# Mutational analysis of a minibinder against an Imm1 family immunity protein

The target was an Imm1 family immunity protein from Jatrophihabitans sp.

Target sequence: MRFRYFDPLQQEIVEGELVDSDQVVELVGVVTGLRADCSPALEFADLDGSSLVLGIAHDRAVVLWTTADGTTRHSVGAHADRITFDYFGACTQVPGHYSVPLADAVDAAGGYVDAVSSGAALVGVGGRAARPSLPLALD

Starting binder sequence: SRFEMTPEARRLFREVAGDRPASATAQREGDRFVLQLTIDGVAYRGPVIAASPEDALPLFEFQLKALKRSQ

Structure prediction before any mutation:
């Protein structure tokens, strides 16, 4: 599957391929290292047209994912201050209760990557393995 | 619980739709809130699905940003 983020220092989109959840952790370190106060969003995308976006703010993150049919959902967590992140050059602010602890958001993104890479997990759970393991409204 | 677009969301909506006839419709469906963008009388993308009306607009704004980026 593919990853993308906007590098604010080079003013260009960085993209590449990944195959496992360990690479998600690496990429989180990269984007937070580029800019901590408004980190570049991480986008993970499958060939089926689905995607998952991490909006990272310090020790919290939001998970915004789109299924292949174009339906978009958000993570739900504890009530907190608004989250601000850089969505490909556009400053983006979302409600704080979208956000979850960063570790949980990373786990959700890793689960999506692992499910896509394995292929078989998607069939077995009706798309649950391709979804975040966060308290979301699931279909 | 009146559902109003922010000035930024309205600007993004116009940038995505251009001069085409467009609307955003919102409905409560069970314990979820569903907002659908329609351009030229057809669904332009899949809906946003949020836990509450307050959550639907920020998620719709995000979807608009993503659509703008793909244009």
């Amino acid at each position: 599957m593919r990853f993308r983020y906007f590098d604010p220092l080079q003013q260009e989109i960085v993209e590449g391929e990944l195959v496992d959840s360990d690479q998600v952790v690496e990429l989180v370190g990269v984007v937070t290292g580029l800019r901590a106060d408004c980190s570049p969003a991480l986008e993970f995308a499958d060939l089926d047209g689905s995607s998952l976006v991490l909006g990272i703010a310090h020790d919290r993150a939001v998970v915004l994912w789109t299924t292949a049919d174009g339906t978009t959902r958000h993570s739900v967590g504890a009530h907190a201050d608004r989250i601000t992140f850089d969505y490909f050059g556009a400053c983006t602010q979302v409600p704080g209760h979208y956000s979850v602890p960063l570790a949980d958001a990373v786990d959700a993104a890793g689960g999506y990557v692992d499910a896509v890479s394995s292929g078989a997990a998607l069939v077995g759970v009706g798309g649950r393995a391709a979804r975040p393991s966060l308290p979301l409204a699931l279909d | 619980s009146r559902f109003e677009m922010t000035p930024e969301a309205r600007r993004l909506f116009r940038e995505v739709a251009g001069d085409r006839p467009a609307s955003a419709t919102a409905q409560r469906e069970g314990d979820r809130f569903v907002l659908q963008l329609t351009i030229d009388g057809v669904a332009y993308r899949g809906p946003v699905i949020a836990a509450s009306p307050e959550d639907a607009l920020p998620l719709f704004e995000f979807q608009l940003k993503a659509l703008k980026r793909s244009q």

All structures and binding effects were computed rather than measured, and may be mistaken.

(1) The starting binder, the first reference, received Ala9→Ile in helix 1, where Ala9 had no stable target contact. After this mutation, the binder showed a predicted gain in affinity and became the reference. Ile9 also stayed off the target, but binder Gly46 gained a backbone hydrogen bond to target Asp69, and binder Arg69 packed against target Tyr87. The larger side chain may have acted indirectly, through the binder's own fold.

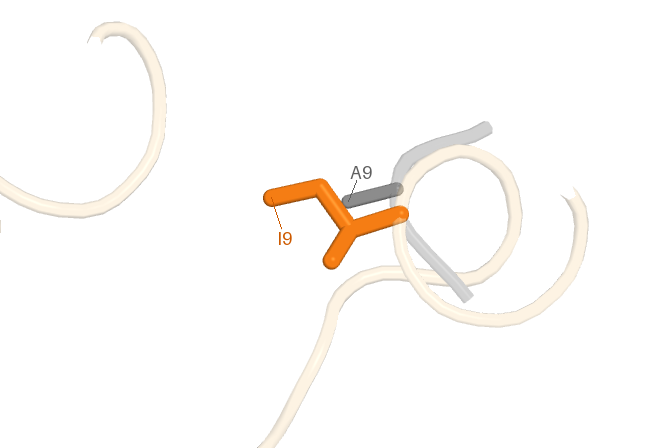
Ala9→Ile, with the old side chain gray and the new one orange; target residues, blue in close-ups, were too distant to draw. Here and below, any dashes link polar atoms that lie close in one sampled model; the text follows the consensus of the predictions, so the two can differ.

(2) Ala51→Leu + Lys65→Gly altered a loop and helix 2. Ala51 had formed a backbone hydrogen bond with target Asp139, while Lys65 had lain against target Tyr87 and Ala90 and hydrogen-bonded to Thr92 and the Cys91 backbone. Predicted affinity decreased sharply relative to the reference, which was kept. No reliable complex was obtained. Glycine would remove the lysine contacts and could weaken the helix, although neither mutation was examined alone.

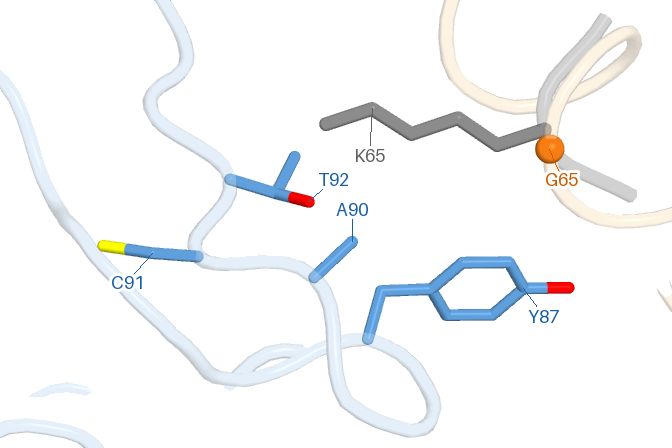
Lys65→Gly with target Tyr87, Ala90, Cys91 and Thr92.

(3) Arg32→Lys + Val48→Ile altered strands 2 and 3. Arg32 had formed a salt bridge with target Asp139 near the like-charged target Arg73, and Val48 had grazed target Thr72. Carrying both mutations, the binder was expected to attach far less firmly, and neither was retained. Lys32 only brushed target Leu138, and Ile48 made no lasting contact. The binder moved: its Pro58 reached target Tyr98, but its Pro47 left target Thr71, and its Pro47 and Ile49 lost their backbone hydrogen bonds to target Thr72. This broken pairing plausibly explained the loss.

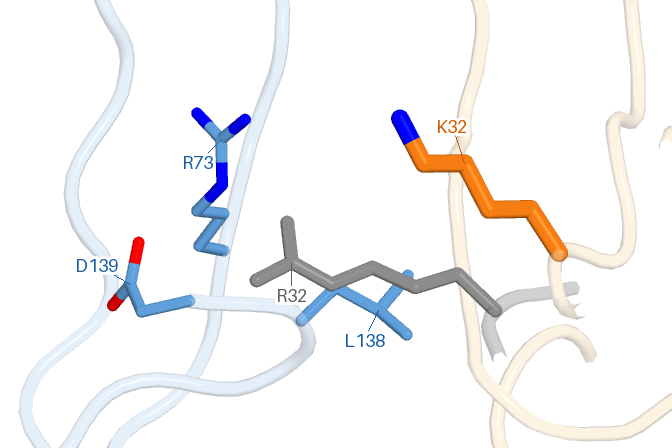
Arg32→Lys with target Arg73, Leu138 and Asp139.

(4) Ala50→Leu + Asp55→Asn altered strand 3 and helix 2. Ala50 had lightly touched target His74 and Asp139. Asp55 had rested against target His74, His97 and Tyr98, near the like-charged Asp139, with a hydrogen bond to His97 and a backbone hydrogen bond to Tyr98. The mutant was predicted to come out far behind the reference and was discarded. Its position on the target was uncertain. Crowding at position 50 or loss of charge at position 55 could have been responsible.

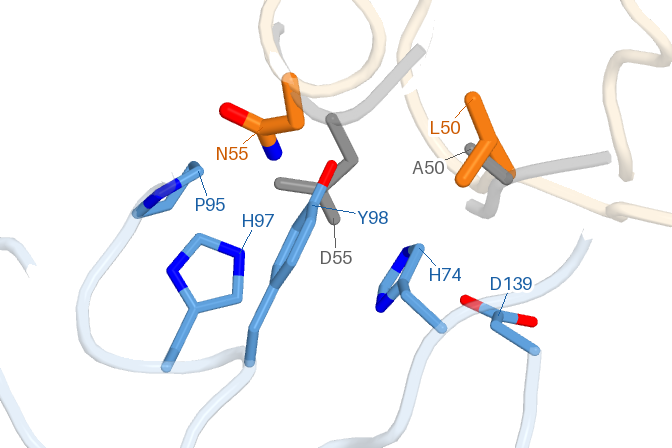
Ala50→Leu + Asp55→Asn, overlaid on the reference pose, with target His74, His97, Tyr98 and Asp139.

(5) Pro53→Glu + Phe62→Tyr both lay in helix 2. Pro53 had no persistent target contact, whereas Phe62 had nestled among target Val53, Leu64, Thr72 and Tyr87. Per the model, the pair probably boosted affinity, and this mutant became the reference. Tyr62 kept the same partners, Glu53 stayed off the target, and binder Arg32 gained packing against target Leu138. The largely hydrophobic patch apparently accepted either aromatic ring, but the contacts did not reveal which mutation helped.

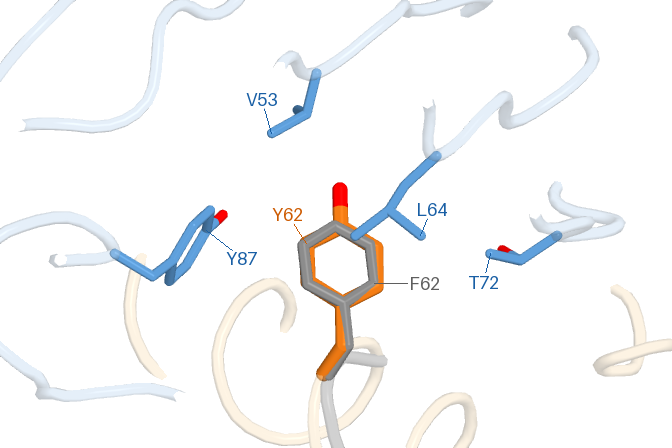
Phe62→Tyr with target Val53, Leu64, Thr72 and Tyr87.

(6) Here Ala50→Met + Tyr62→Val was examined. Ala50 had skimmed target His74 and Ala137, and Tyr62 had covered target Val53, Leu64, Thr72 and Tyr87. Modelled binding was greatly diminished, and the reference stood. No dependable binding mode emerged. Valine was perhaps too short to replace the ring and is less suited to helices, though methionine could also have crowded the interface.

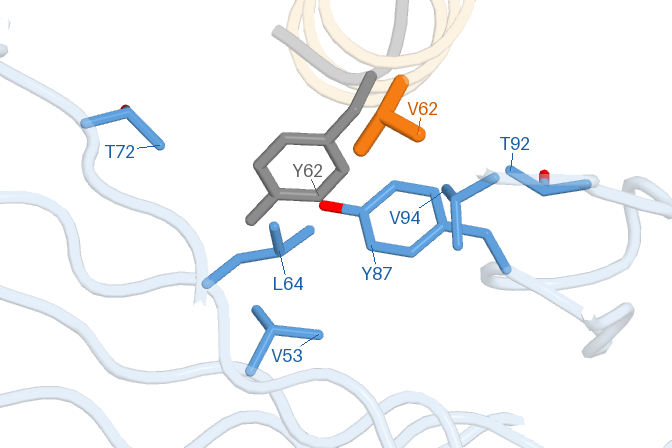
Tyr62→Val with target Val53, Leu64, Thr72, Tyr87, Thr92 and Val94.

(7) Asp55→Ser replaced the residue that had packed and hydrogen-bonded with target His97 and Tyr98. After this mutation, the binder showed a large loss in computed affinity, so Asp55 was kept. The mutant could not be placed with confidence. Serine is shorter and uncharged, which suggested that the site beside target His97 needed the reach or charge of the carboxylate.

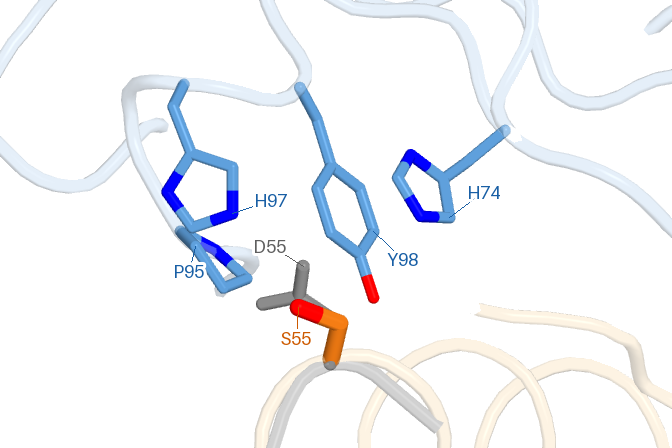
Asp55→Ser, overlaid on the reference pose, with target His74, Pro95, His97 and Tyr98.

(8) Pro47→Ser changed a loop residue that had leaned on target Thr71 and paired with the Thr72 backbone. Predicted affinity decreased steeply, leaving the reference unchanged. Ser47 preserved the backbone bond and hydrogen-bonded to target Thr71, but the binder shifted. Its Gly46 lost the bond to target Asp69, and its Arg32 left target Leu138 and Arg73. Proline's rigid ring probably held the loop in a way that an added hydrogen bond could not replace.

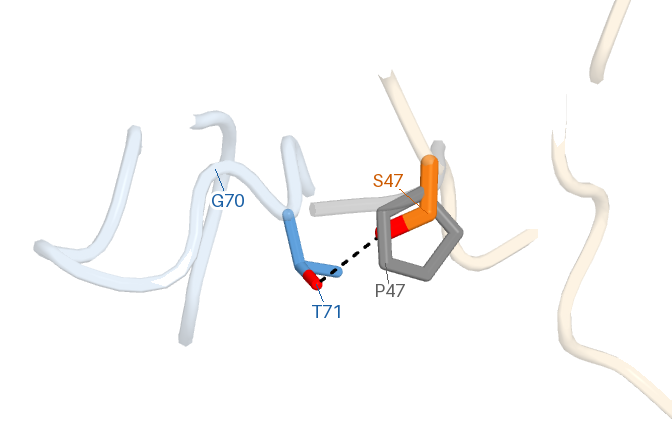
Pro47→Ser with target Gly70 and Thr71.

(9) Asp55→Asn + Leu59→Val changed neighbouring turns of helix 2. Asp55 had engaged target His97 and Tyr98, and Leu59 had lain across target Thr72, Arg73 and His74. Carrying this pair, the binder was predicted to attach much less firmly and was set aside. No convincing complex resulted. Given mutant 7, losing Asp55 may have sufficed, so the effect of the shorter, β-branched valine remained unknown.

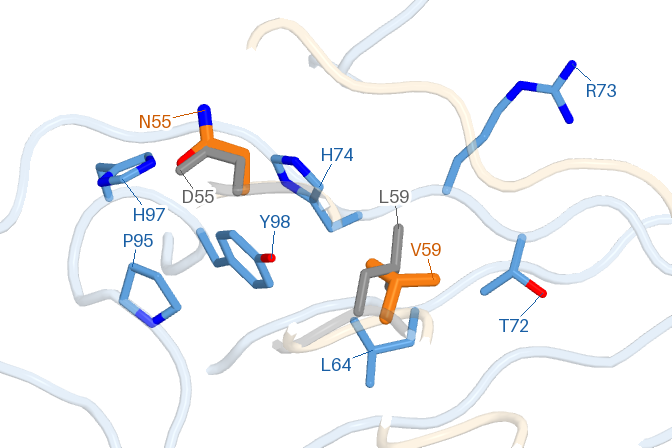
Asp55→Asn + Leu59→Val, overlaid on the reference pose, with target Thr72, Arg73, His74, His97 and Tyr98.

(10) Arg69→Asp reversed a charge near the end of helix 2. Arg69 had formed a salt bridge with target Glu43, hydrogen-bonded to Tyr87 and packed against Tyr87 and Phe88. If tested, the mutant would be expected to fall far behind the reference, and it was dropped. Asp69 of the binder formed a salt bridge with target Arg4 instead, which apparently did not repay the lost arginine contacts.

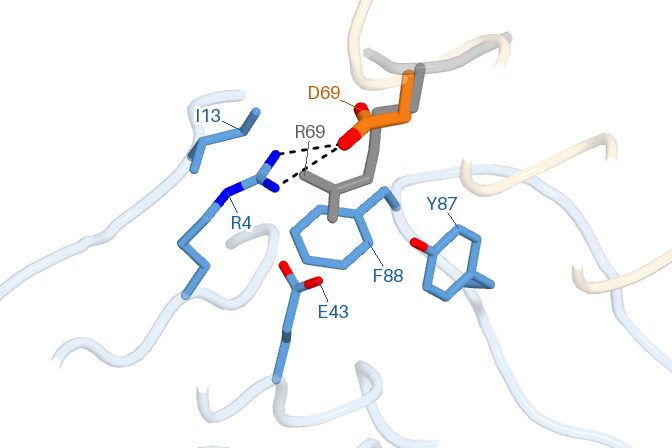
Arg69→Asp with target Arg4, Glu43, Tyr87 and Phe88.

(11) Arg69→Phe placed an aromatic ring where arginine had met target Glu43, Tyr87 and Phe88. Per the model, this probably lowered affinity by a wide margin, and Arg69 was retained. The bound arrangement was unresolved. Together with mutant 10, this suggested that the site favored a long, positive hydrogen-bond donor despite its aromatic residues.

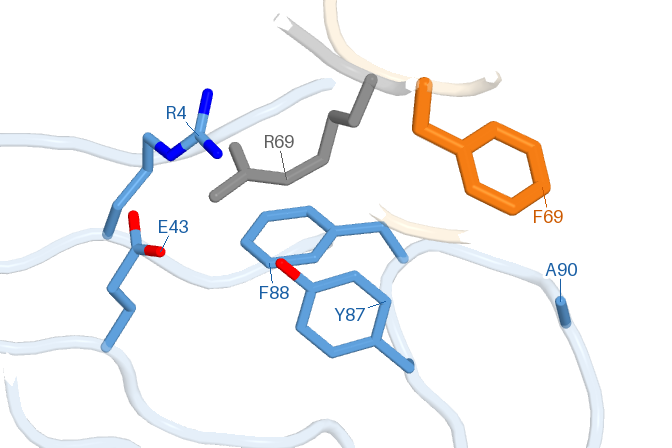
Arg69→Phe with target Arg4, Glu43, Tyr87, Phe88 and Ala90.

(12) Here Phe13→Ala + Thr25→Val was examined, in helix 1 and strand 1. Neither original residue had consistently touched the target. Predicted binding was enhanced, and the mutant became the reference. The new residues also lacked stable target contacts, but binder Ile49 now packed against target Leu138, binder Pro58 met target Val94, and binder Gln63 hydrogen-bonded to the target Gly70 backbone. The binder's fold may have adjusted, through either mutation or both.

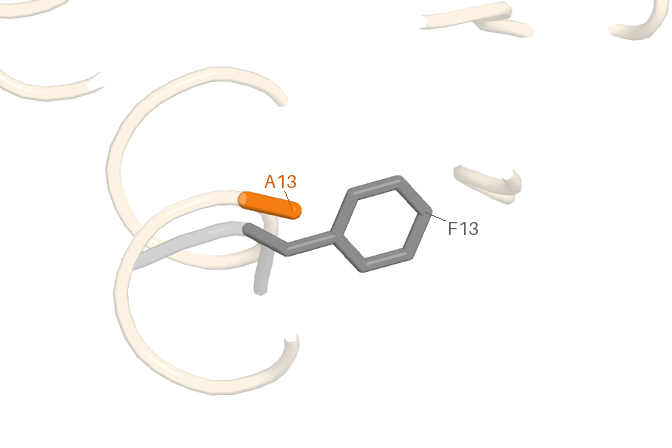
Phe13→Ala, with no target residue near enough to draw.

(13) Pro58→Asn replaced a helix 2 residue that had sat against target Val94 and Pro95. After this mutation, the binder showed a large predicted loss in affinity, and the reference was kept. New contacts could not be assigned reliably. A polar amide was presumably a poor substitute for a compact ring on this nonpolar surface.

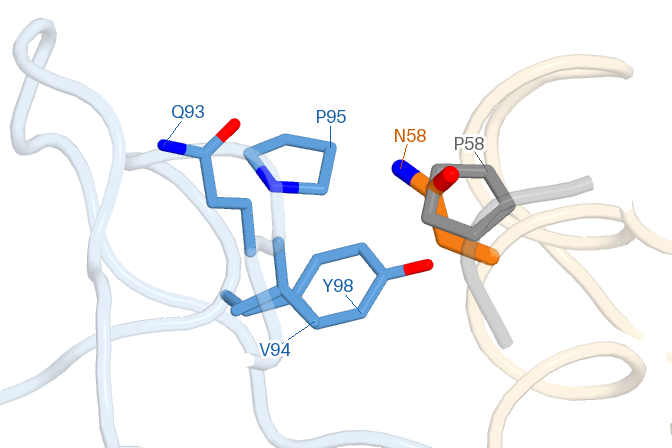
Pro58→Asn, overlaid on the reference pose, with target Gln93, Val94, Pro95 and Tyr98.

(14) Gly46→Ala added a methyl group to the loop residue whose backbone had bonded to that of target Asp69. Computed affinity decreased greatly relative to the reference, so Gly46 stayed. No well-defined complex was found. The loop may have required backbone angles, or a close approach, that alanine could not accommodate.

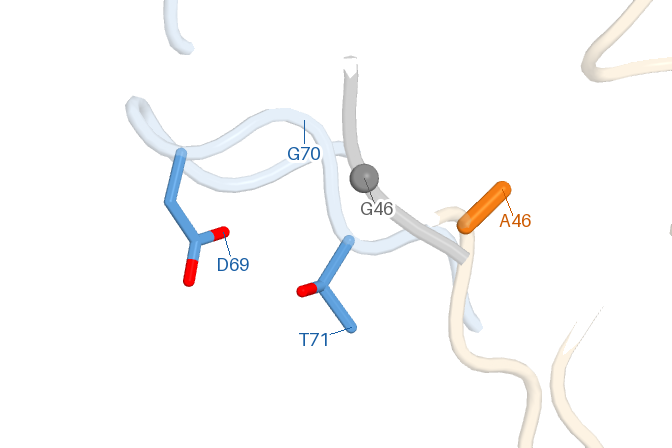
Gly46→Ala, overlaid on the reference pose, with target Asp69, Gly70 and Thr71.

(15) Ala50→Leu + Tyr62→His altered strand 3 and helix 2. Ala50 had grazed target His74 and Leu138, and Tyr62 had contacted target Val53, Leu64, Thr72 and Tyr87. Carrying both, the binder was expected to attach far less firmly and was not pursued. Its placement was unreliable. The smaller, more polar histidine may have suited the patch poorly. However, every mutant enlarging Ala50 had also fared badly, always alongside another mutation, so the causes could not be separated.

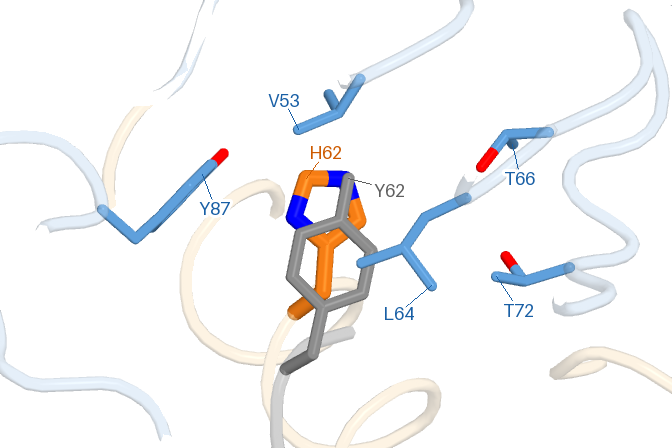
Tyr62→His, overlaid on the reference pose, with target Val53, Leu64, Thr66, Thr72 and Tyr87.

(16) Arg32→Ile + Pro47→Thr altered strand 2 and the loop before strand 3. Arg32 had touched target Leu138 near Arg73, and Pro47 had contacted target Thr71 and the Thr72 backbone. The mutant was predicted to finish far behind the reference and was rejected. It gave no trustworthy bound structure. Loss of proline's rigidity was a plausible cause, as in mutant 8, although Ile32 may have contributed.

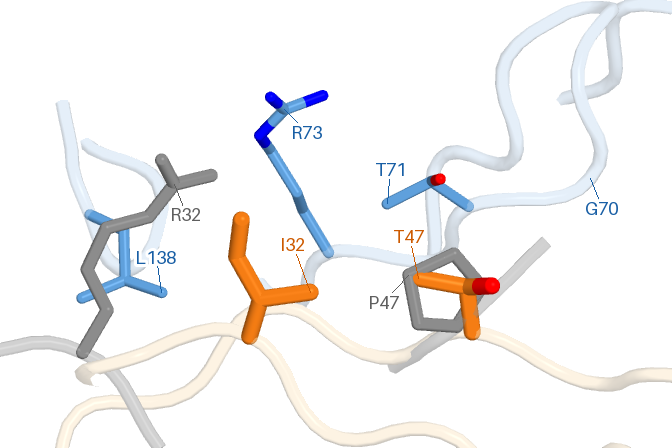
Arg32→Ile + Pro47→Thr with target Gly70, Thr71, Arg73 and Leu138.

The best design overall was mutant 12, which carried Ala9→Ile + Phe13→Ala + Thr25→Val + Pro53→Glu + Phe62→Tyr. It was predicted to bind far better than the starting binder, with a confidently modelled interface.

Final binder sequence: SRFEMTPEIRRLAREVAGDRPASAVAQREGDRFVLQLTIDGVAYRGPVIAASEEDALPLFEYQLKALKRSQ

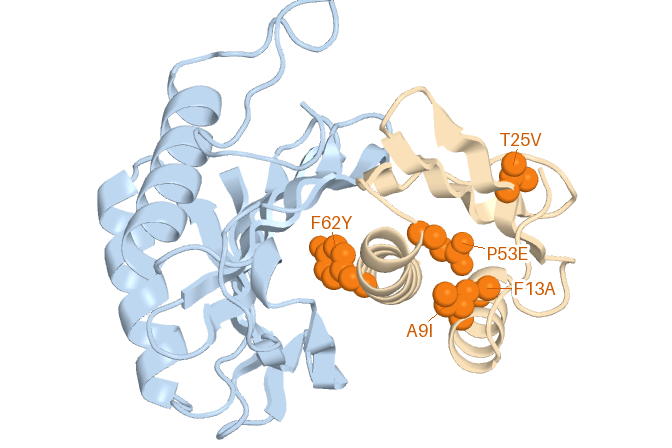
The final complex, with the target pale blue, the binder pale orange and side chains differing from the start as orange spheres.

The predictions favored a binder that paired its backbone with the target and laid a helix alongside. Binder Gly46 bonded to target Asp69, and binder Pro47 and Ile49 to target Thr72, with glycine and proline preferred in that loop. Along the helix, single mutations supported a carboxylate at position 55 for target His97, a compact nonpolar proline at 58 for target Val94 and Pro95, and a long, positive arginine at 69 for target Glu43, Tyr87 and Phe88. Paired mutations gave less certain support to Phe or Tyr at 62 over target Val53 and Leu64, leucine at 59 across target Thr72 to His74, lysine at 65 beside target Tyr87 and Thr92, and a small residue at 50.

The predictions disfavored disturbing the backbone pairing, shortening the helix's contact side chains, or removing the charges at positions 55 and 69. Predicted gains came from mutants that preserved this interface chemistry while changing positions outside it.